A methionine, on a helix it shares with an isoleucine and a phenylalanine, marks the site on this target, an HPr family phosphocarrier protein from Eubacteriales. The binder is an antibody Fv.

Target: MVTRRIRLETINDVKSFNTKAIHCPYELDLVSGRYKIDGKSIMGIFSLDLSQPIELHLYCEENDPVVKEFDEFAV

Starting design: VH: EVKLLESGGGLVKPGGSLKLSCTASGITLENTVMSWVRQIPEKRLEWVASIIVESRTYYPDSVAGRFTISRDNVRNILYLQMSSLRSEDTALYYCARIDDDDYWGQGTLVTVSS VL: DIVMTQAAFSNPVTLGTSASISCRSTKSIDDEDVEPFLYWYLQKPGQSPQLLIYQNYYRYSGVPNRFSSSGSGTDFTLRISRVEAEDVGVYYCAQISVSSGTFGGGTKLEIK

Modelled complex:
Amino acid sequence: MVTRRIRLETINDVKSFNTKAIHCPYELDLVSGRYKIDGKSIMGIFSLDLSQPIELHLYCEENDPVVKEFDEFAV
Amino acid sequence: EVKLLESGGGLVKPGGSLKLSCTASGITLENTVMSWVRQIPEKRLEWVASIIVESRTYYPDSVAGRFTISRDNVRNILYLQMSSLRSEDTALYYCARIDDDDYWGQGTLVTVSS
Amino acid sequence: DIVMTQAAFSNPVTLGTSASISCRSTKSIDDEDVEPFLYWYLQKPGQSPQLLIYQNYYRYSGVPNRFSSSGSGTDFTLRISRVEAEDVGVYYCAQISVSSGTFGGGTKLEIK
């Protein structure tokens, strides 16, 4: 499992992230404090406190090239 | 197994108040977006309230200022406080989770009549 | 407010053939700058609504692949291939976000 800190500030950021997540071959979660939601769920993403950075939990190997697909959201 | 069970419906006069409850098991309400949706029999569904993670709430104009959604995270119960009730609020009220996991209760009937 | 419009009845279909159910919104709901997504529900007689399609095009878990959603902008279609008797009911489209939601009036699927 790979973890990254990300920031999703705008509606377009959330939708852009979710589009990449839906096409991702791996499961992935978003974590904000005690809350963990499926990153493929748009309702779940909008339910988080997005005013602060959140954690991406990506269930793949650290060297998988898919990890770079999410670099544009990294903080 | 996720179960949502609504209660607290009944007959109430116009201008009255009623509080609906939804007891949840198999999910933790604190961690989910929850909604109330109502239906007049054989008519369309109408969303009436949502509560998201960390307690922000949303309402359509038709009920804003009259309805309040809330939850008790200890008891795992979702509420809908309804006040200033009108005849057009007569409907079957569903507690629902609407997303990648979709769960609905059986509904509780609210009748607003003189 | 986004209004979702459906015809009240589908054209009657023969079992084993295809049906299409149309939905129109008053504003685009597939734009990058808008929050809501399209959902499709089936409500069978005496039951709560059950989700078929979420986030415009994705089939809900357990829904057969003979159900599919297509369209863009303001025009969307639910297609049901090989209609079965268990598919009878009212089909609702909806635009839903965490902060809003509007359902269409529902379309009753009729079997010849």

Every structure and binding outcome here is computed, not measured. Numbering runs sequentially along each chain. Binder residues are marked VH or VL, and unmarked residues belong to the target. Each trial modifies the reference, the best design so far, and is compared with it.

Trial 1. What does VL V34I do in CDR-L1?

Result: The variant is expected to bind about as well as the reference, which stays. The valine's backbone hydrogen-bonds to K15, whereas isoleucine only brushes I11 and K15. VH N31 gains contact with K36 while VL Y58 leaves I22, so gains and losses may cancel.

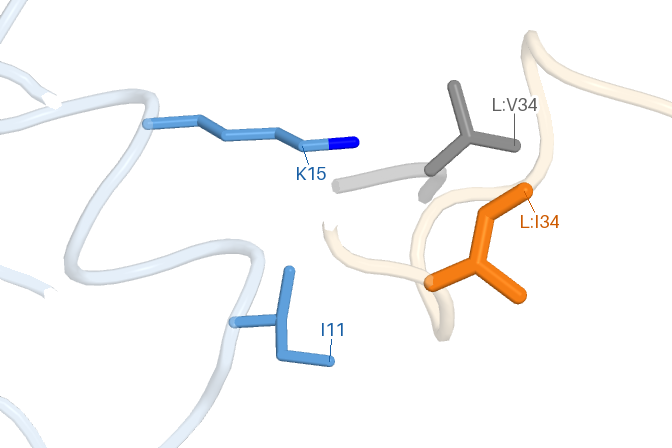
VL V34I beside I11 and K15, with the old side chain gray, the new one orange and target residues blue. Here and below, any dashes link polar atoms that lie close in one sampled model; some don't hold up in repeat predictions, and the text doesn't count them.

Trial 2. How does VH V33A, in CDR-H1, fare?

Result: Predicted binding holds level. Valine rests against M43, while the smaller alanine just grazes M43 and S47. New contacts from VH E54 to the D49 backbone and from VL E32 to N12 may compensate. Valine stays.

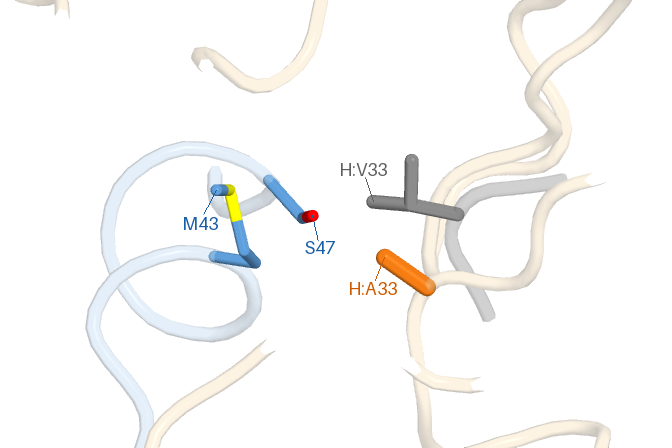
VH V33A near M43 and S47.

Trial 3. What follows from VH V53E in CDR-H2?

Result: This design is expected to be a weaker binder and is dropped. Valine lies against Y35 and S47; glutamate hardly reaches Y35, and VH E54 loses that ring too. A charged group seems a poor replacement for nonpolar packing here, even though VH R56 gains a hydrogen bond to the S47 backbone.

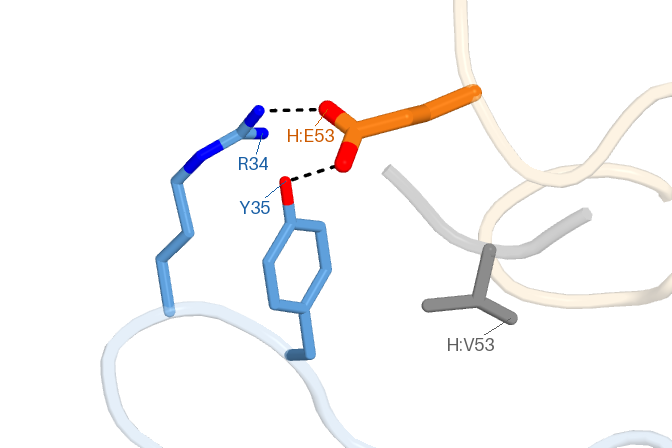
VH V53E with R34 and Y35, the old binder overlaid on the new pose.

Trial 4. What happens when VH D99E in CDR-H3 accompanies VL D33L in CDR-L1?

Result: A weaker binder is expected, so neither is kept. The longer glutamate retains aspartate's hydrogen bond to S41 and contact with M43, and bonds to the M43 backbone, but no longer nestles against S41. VL residue 33 stays peripheral, and VL V98 loses F46. Either substitution could be responsible.

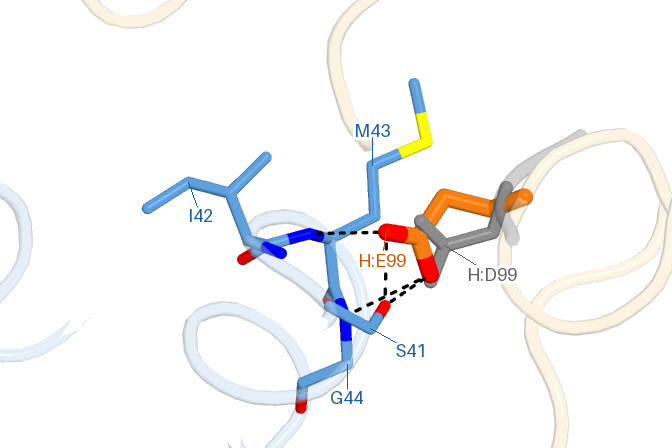
VH D99E among S41, I42, M43 and G44.

Trial 5. How does VH I98F affect CDR-H3?

Result: The design is expected to be neither a stronger nor a weaker binder. Phenylalanine settles against M43, which isoleucine only skims, but further packing around this methionine apparently adds little. The reference stands.

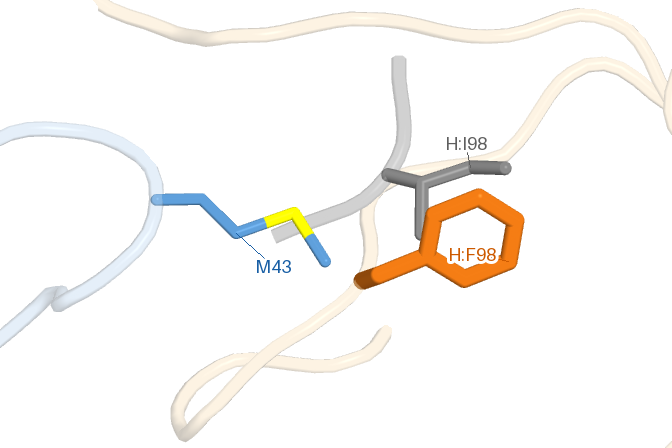
VH I98F next to M43.

Trial 6. What comes of VH D100T, also in CDR-H3?

Result: The variant is expected to be a stronger binder and becomes the reference. Aspartate puts a negative charge near the likewise negative D38. Neutral threonine removes that pairing and hydrogen-bonds to the K40 backbone, while VL E32 gains contact with N12. Relief of repulsion is a likely contributor.

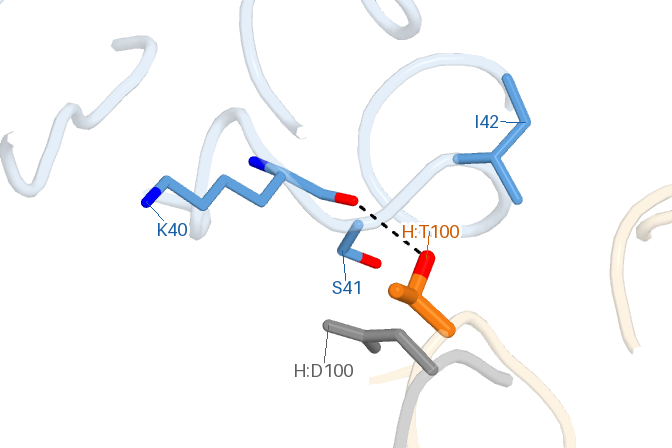
VH D100T with K40, S41 and I42, the old binder overlaid on the new pose.

Trial 7. What does VH E30I change in CDR-H1?

Result: Expected binding is much the same, and glutamate stays. Neither side chain makes steady contact with the target, which probably explains why trading charge for a nonpolar group matters so little.

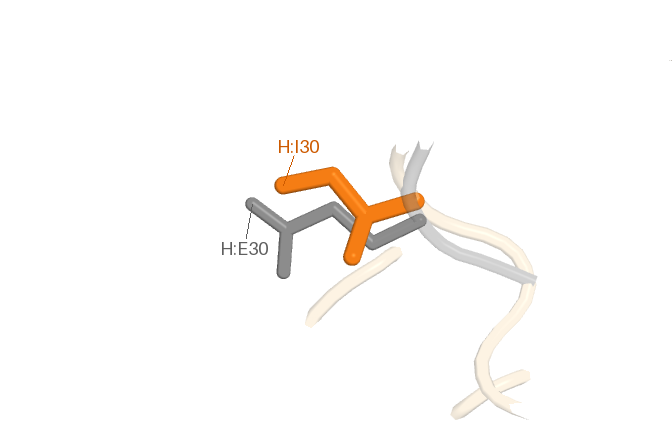
VH E30I, with no target residue close enough to draw.

Trial 8. How does the design respond to VL F37W in CDR-L1?

Result: It is expected to be a weaker binder, so phenylalanine remains. That ring lies against K15 and I42. The larger tryptophan keeps K15 and reaches I11 and F46 but gives up I42, as does VL Q55. The new contacts seem not to repay that loss.

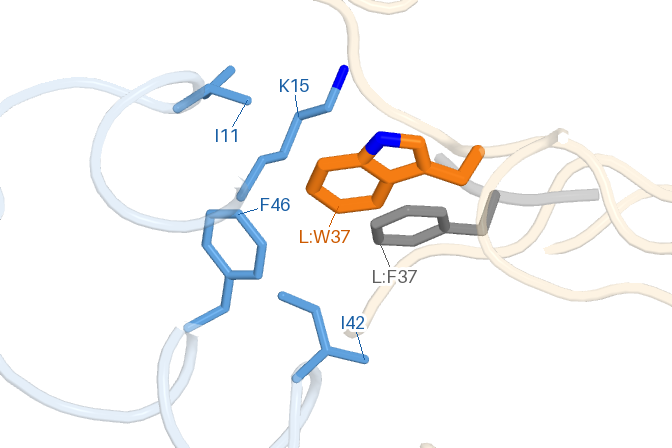
VL F37W among I11, K15, I42 and F46.

Trial 9. What do VH T100Y in CDR-H3 and VL E32R in CDR-L1 do together?

Result: The pair is expected to make a stronger binder, and both enter the reference. Tyrosine trades threonine's bond to the K40 backbone for one to D38 and spreads across D38, K40 and S41, a good use of a broad ring tipped with a hydroxyl. Arginine keeps glutamate's packing and backbone-to-backbone bond with N12 and adds a further hydrogen bond to it. Their separate contributions are unknown.

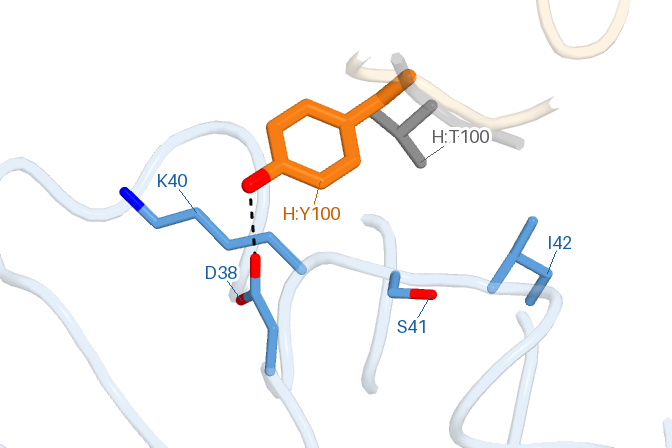
VH T100Y beside D38, K40, S41 and I42.

Trial 10. What about VH R97K in CDR-H3 with VL Y39F in CDR-L1?

Result: No real change in binding is predicted, and neither is adopted. Arginine only brushes S41, and lysine has no steady contact. Phenylalanine meets M43 as tyrosine does, suggesting that this contact needs no hydroxyl.

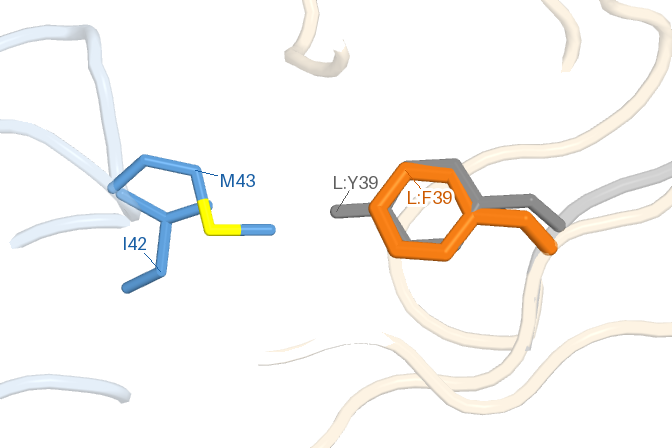
VL Y39F near I42 and M43.

Trial 11. What is the effect of VL S97G in CDR-L3?

Result: This variant is expected to be a much weaker binder and is discarded. Both residues merely graze M43, and VH R56 even gains a bond to the S47 backbone, so the contacts do not explain the drop. Glycine might loosen the loop between VL I96 and VL V98, which both touch M43.

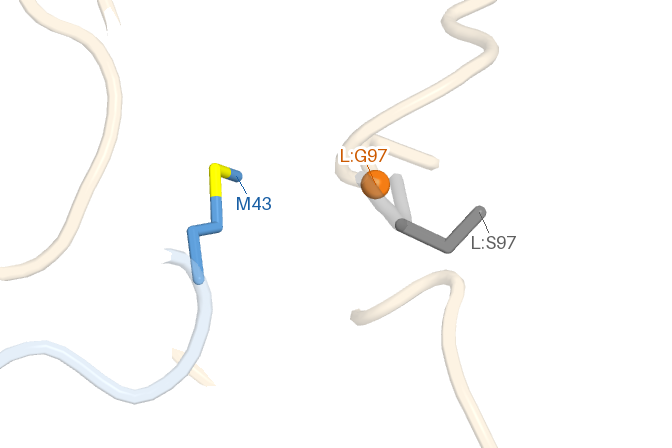
VL S97G near M43.

Trial 12. Where does VH I52G, in CDR-H2, lead?

Result: A stronger binder is expected, and it takes over as the reference. Isoleucine presses against S47, which glycine scarcely meets. However, the VH V53 backbone now hydrogen-bonds to S47 and VH E54 reaches L48, although VL V98 loses M43. Removing bulk plausibly lets the loop settle closer.

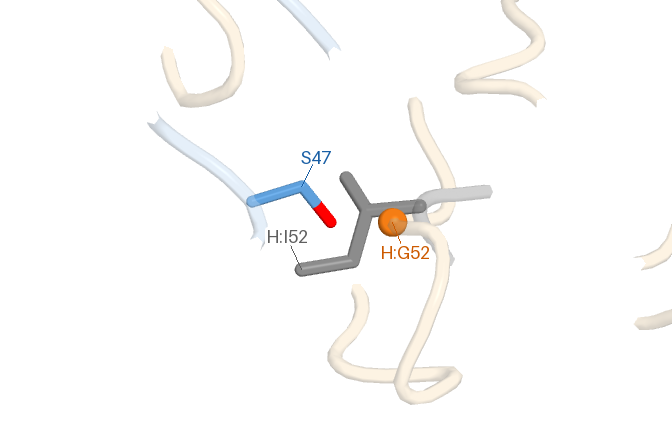
VH I52G beside S47.

Trial 13. How do VH E54M in CDR-H2 and VL R32Q in CDR-L1 fare together?

Result: The design is expected to be an equally good binder, and the reference is unchanged. Methionine keeps glutamate's contacts with Y35 and L48 and touches D49, but loses the bond to its backbone. Glutamine stays against N12 without arginine's backbone-to-backbone bond, and VL V98 regains M43. Added packing may offset the lost hydrogen bonds.

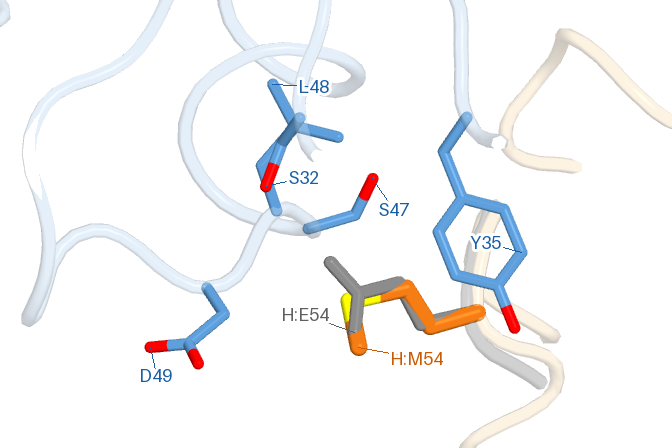
VH E54M with S32, Y35, S47, L48 and D49.

Trial 14. What happens with VH Y100A in CDR-H3 plus VL V98W in CDR-L3?

Result: The combination is expected to be a far weaker binder and is rejected. Alanine gives up tyrosine's hold on D38, K40 and S41, keeping only a faint touch on K40. Tryptophan extends valine's F46 contact to M43 and S47 and bonds to the F46 backbone. Losing tyrosine is a plausible cause, but the bulky tryptophan cannot be excluded.

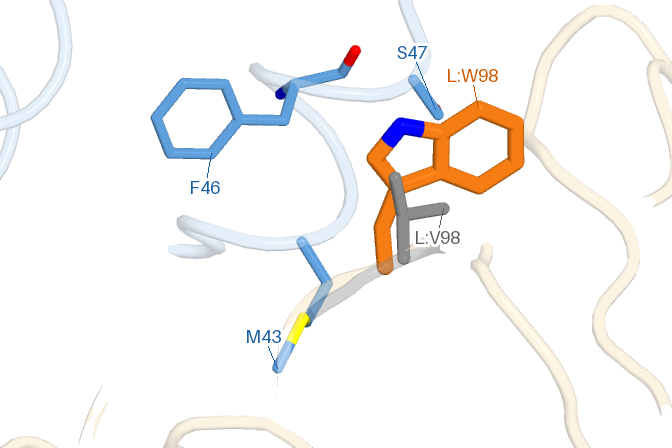
VL V98W among M43, F46 and S47.

Trial 15. What does VL F37W do in the current reference?

Result: It is again expected to give a weaker binder, and phenylalanine stays. This time both rings contact K15 and I42, so losing I42 cannot be the whole explanation for trial 8. Tryptophan may simply fit less well, though the contacts do not show why.

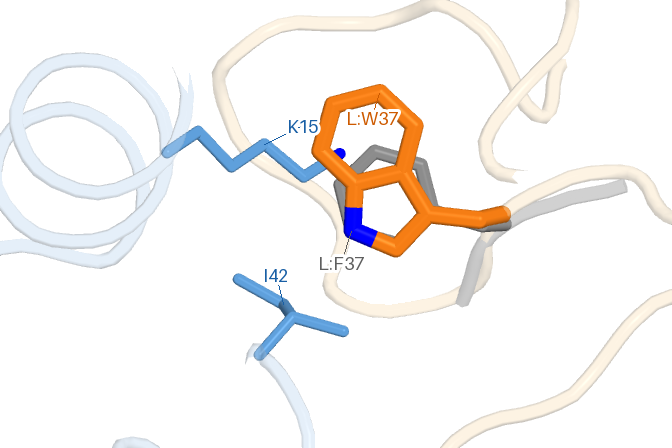
VL F37W beside K15 and I42.

Trial 16. How does VH D99Q play out in CDR-H3?

Result: A much weaker binder is expected, so aspartate remains. It hydrogen-bonds to S41 and the backbones of I42 and M43, and sits snugly against S41 and M43. Glutamine keeps only the S41 bond, and VL Y39 loses M43. A new VH E30 salt bridge with R34 and a VL V98 contact with S47 do not make up for it. A short carboxylate probably suits the exposed backbone NH groups at this helix's start, which also fits trial 4.

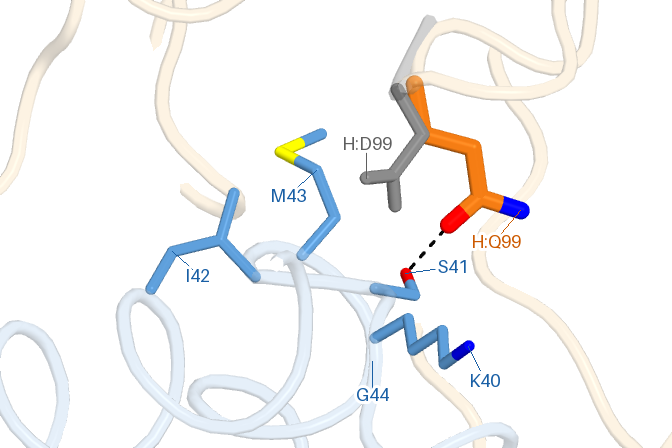
VH D99Q among K40, S41, I42, M43 and G44.

The best design comes from trial 12 and carries VH I52G, VH D100Y and VL E32R. It is expected to be a far stronger binder than the start, with a confidently predicted interface.

Final design: VH: EVKLLESGGGLVKPGGSLKLSCTASGITLENTVMSWVRQIPEKRLEWVASIGVESRTYYPDSVAGRFTISRDNVRNILYLQMSSLRSEDTALYYCARIDYDDYWGQGTLVTVSS VL: DIVMTQAAFSNPVTLGTSASISCRSTKSIDDRDVEPFLYWYLQKPGQSPQLLIYQNYYRYSGVPNRFSSSGSGTDFTLRISRVEAEDVGVYYCAQISVSSGTFGGGTKLEIK

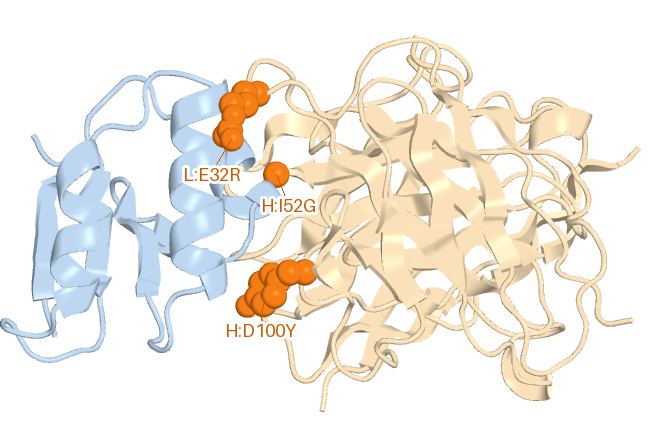
The whole final complex, with the target pale blue, the binder pale orange and side chains that differ from the start as orange spheres.

The predictions favor a binder that surrounds M43 with nonpolar and aromatic side chains, here VH V33, VL Y39 and VL I96, while VL V98 and VL E35 cover F46. Next to them, they favor a short aspartate at VH 99 for S41 and the adjoining backbone, and a neutral hydrogen-bonding residue at VH 100, with tyrosine reaching D38 in the best design. K15 and I42 suit phenylalanine at VL 37. Near Y35 and S47, glycine at VH 52 and valine at VH 53 do best, while VH 54 and VL 32 appear more tolerant.

The predictions disfavor negative charge facing D38, glutamate at VH 53, tryptophan at VL 37, glycine at VL 97 and glutamine at VH 99. Glutamate at VH 99, alanine at VH 100 and tryptophan at VL 98 are also suspect, though each is tried only alongside another substitution.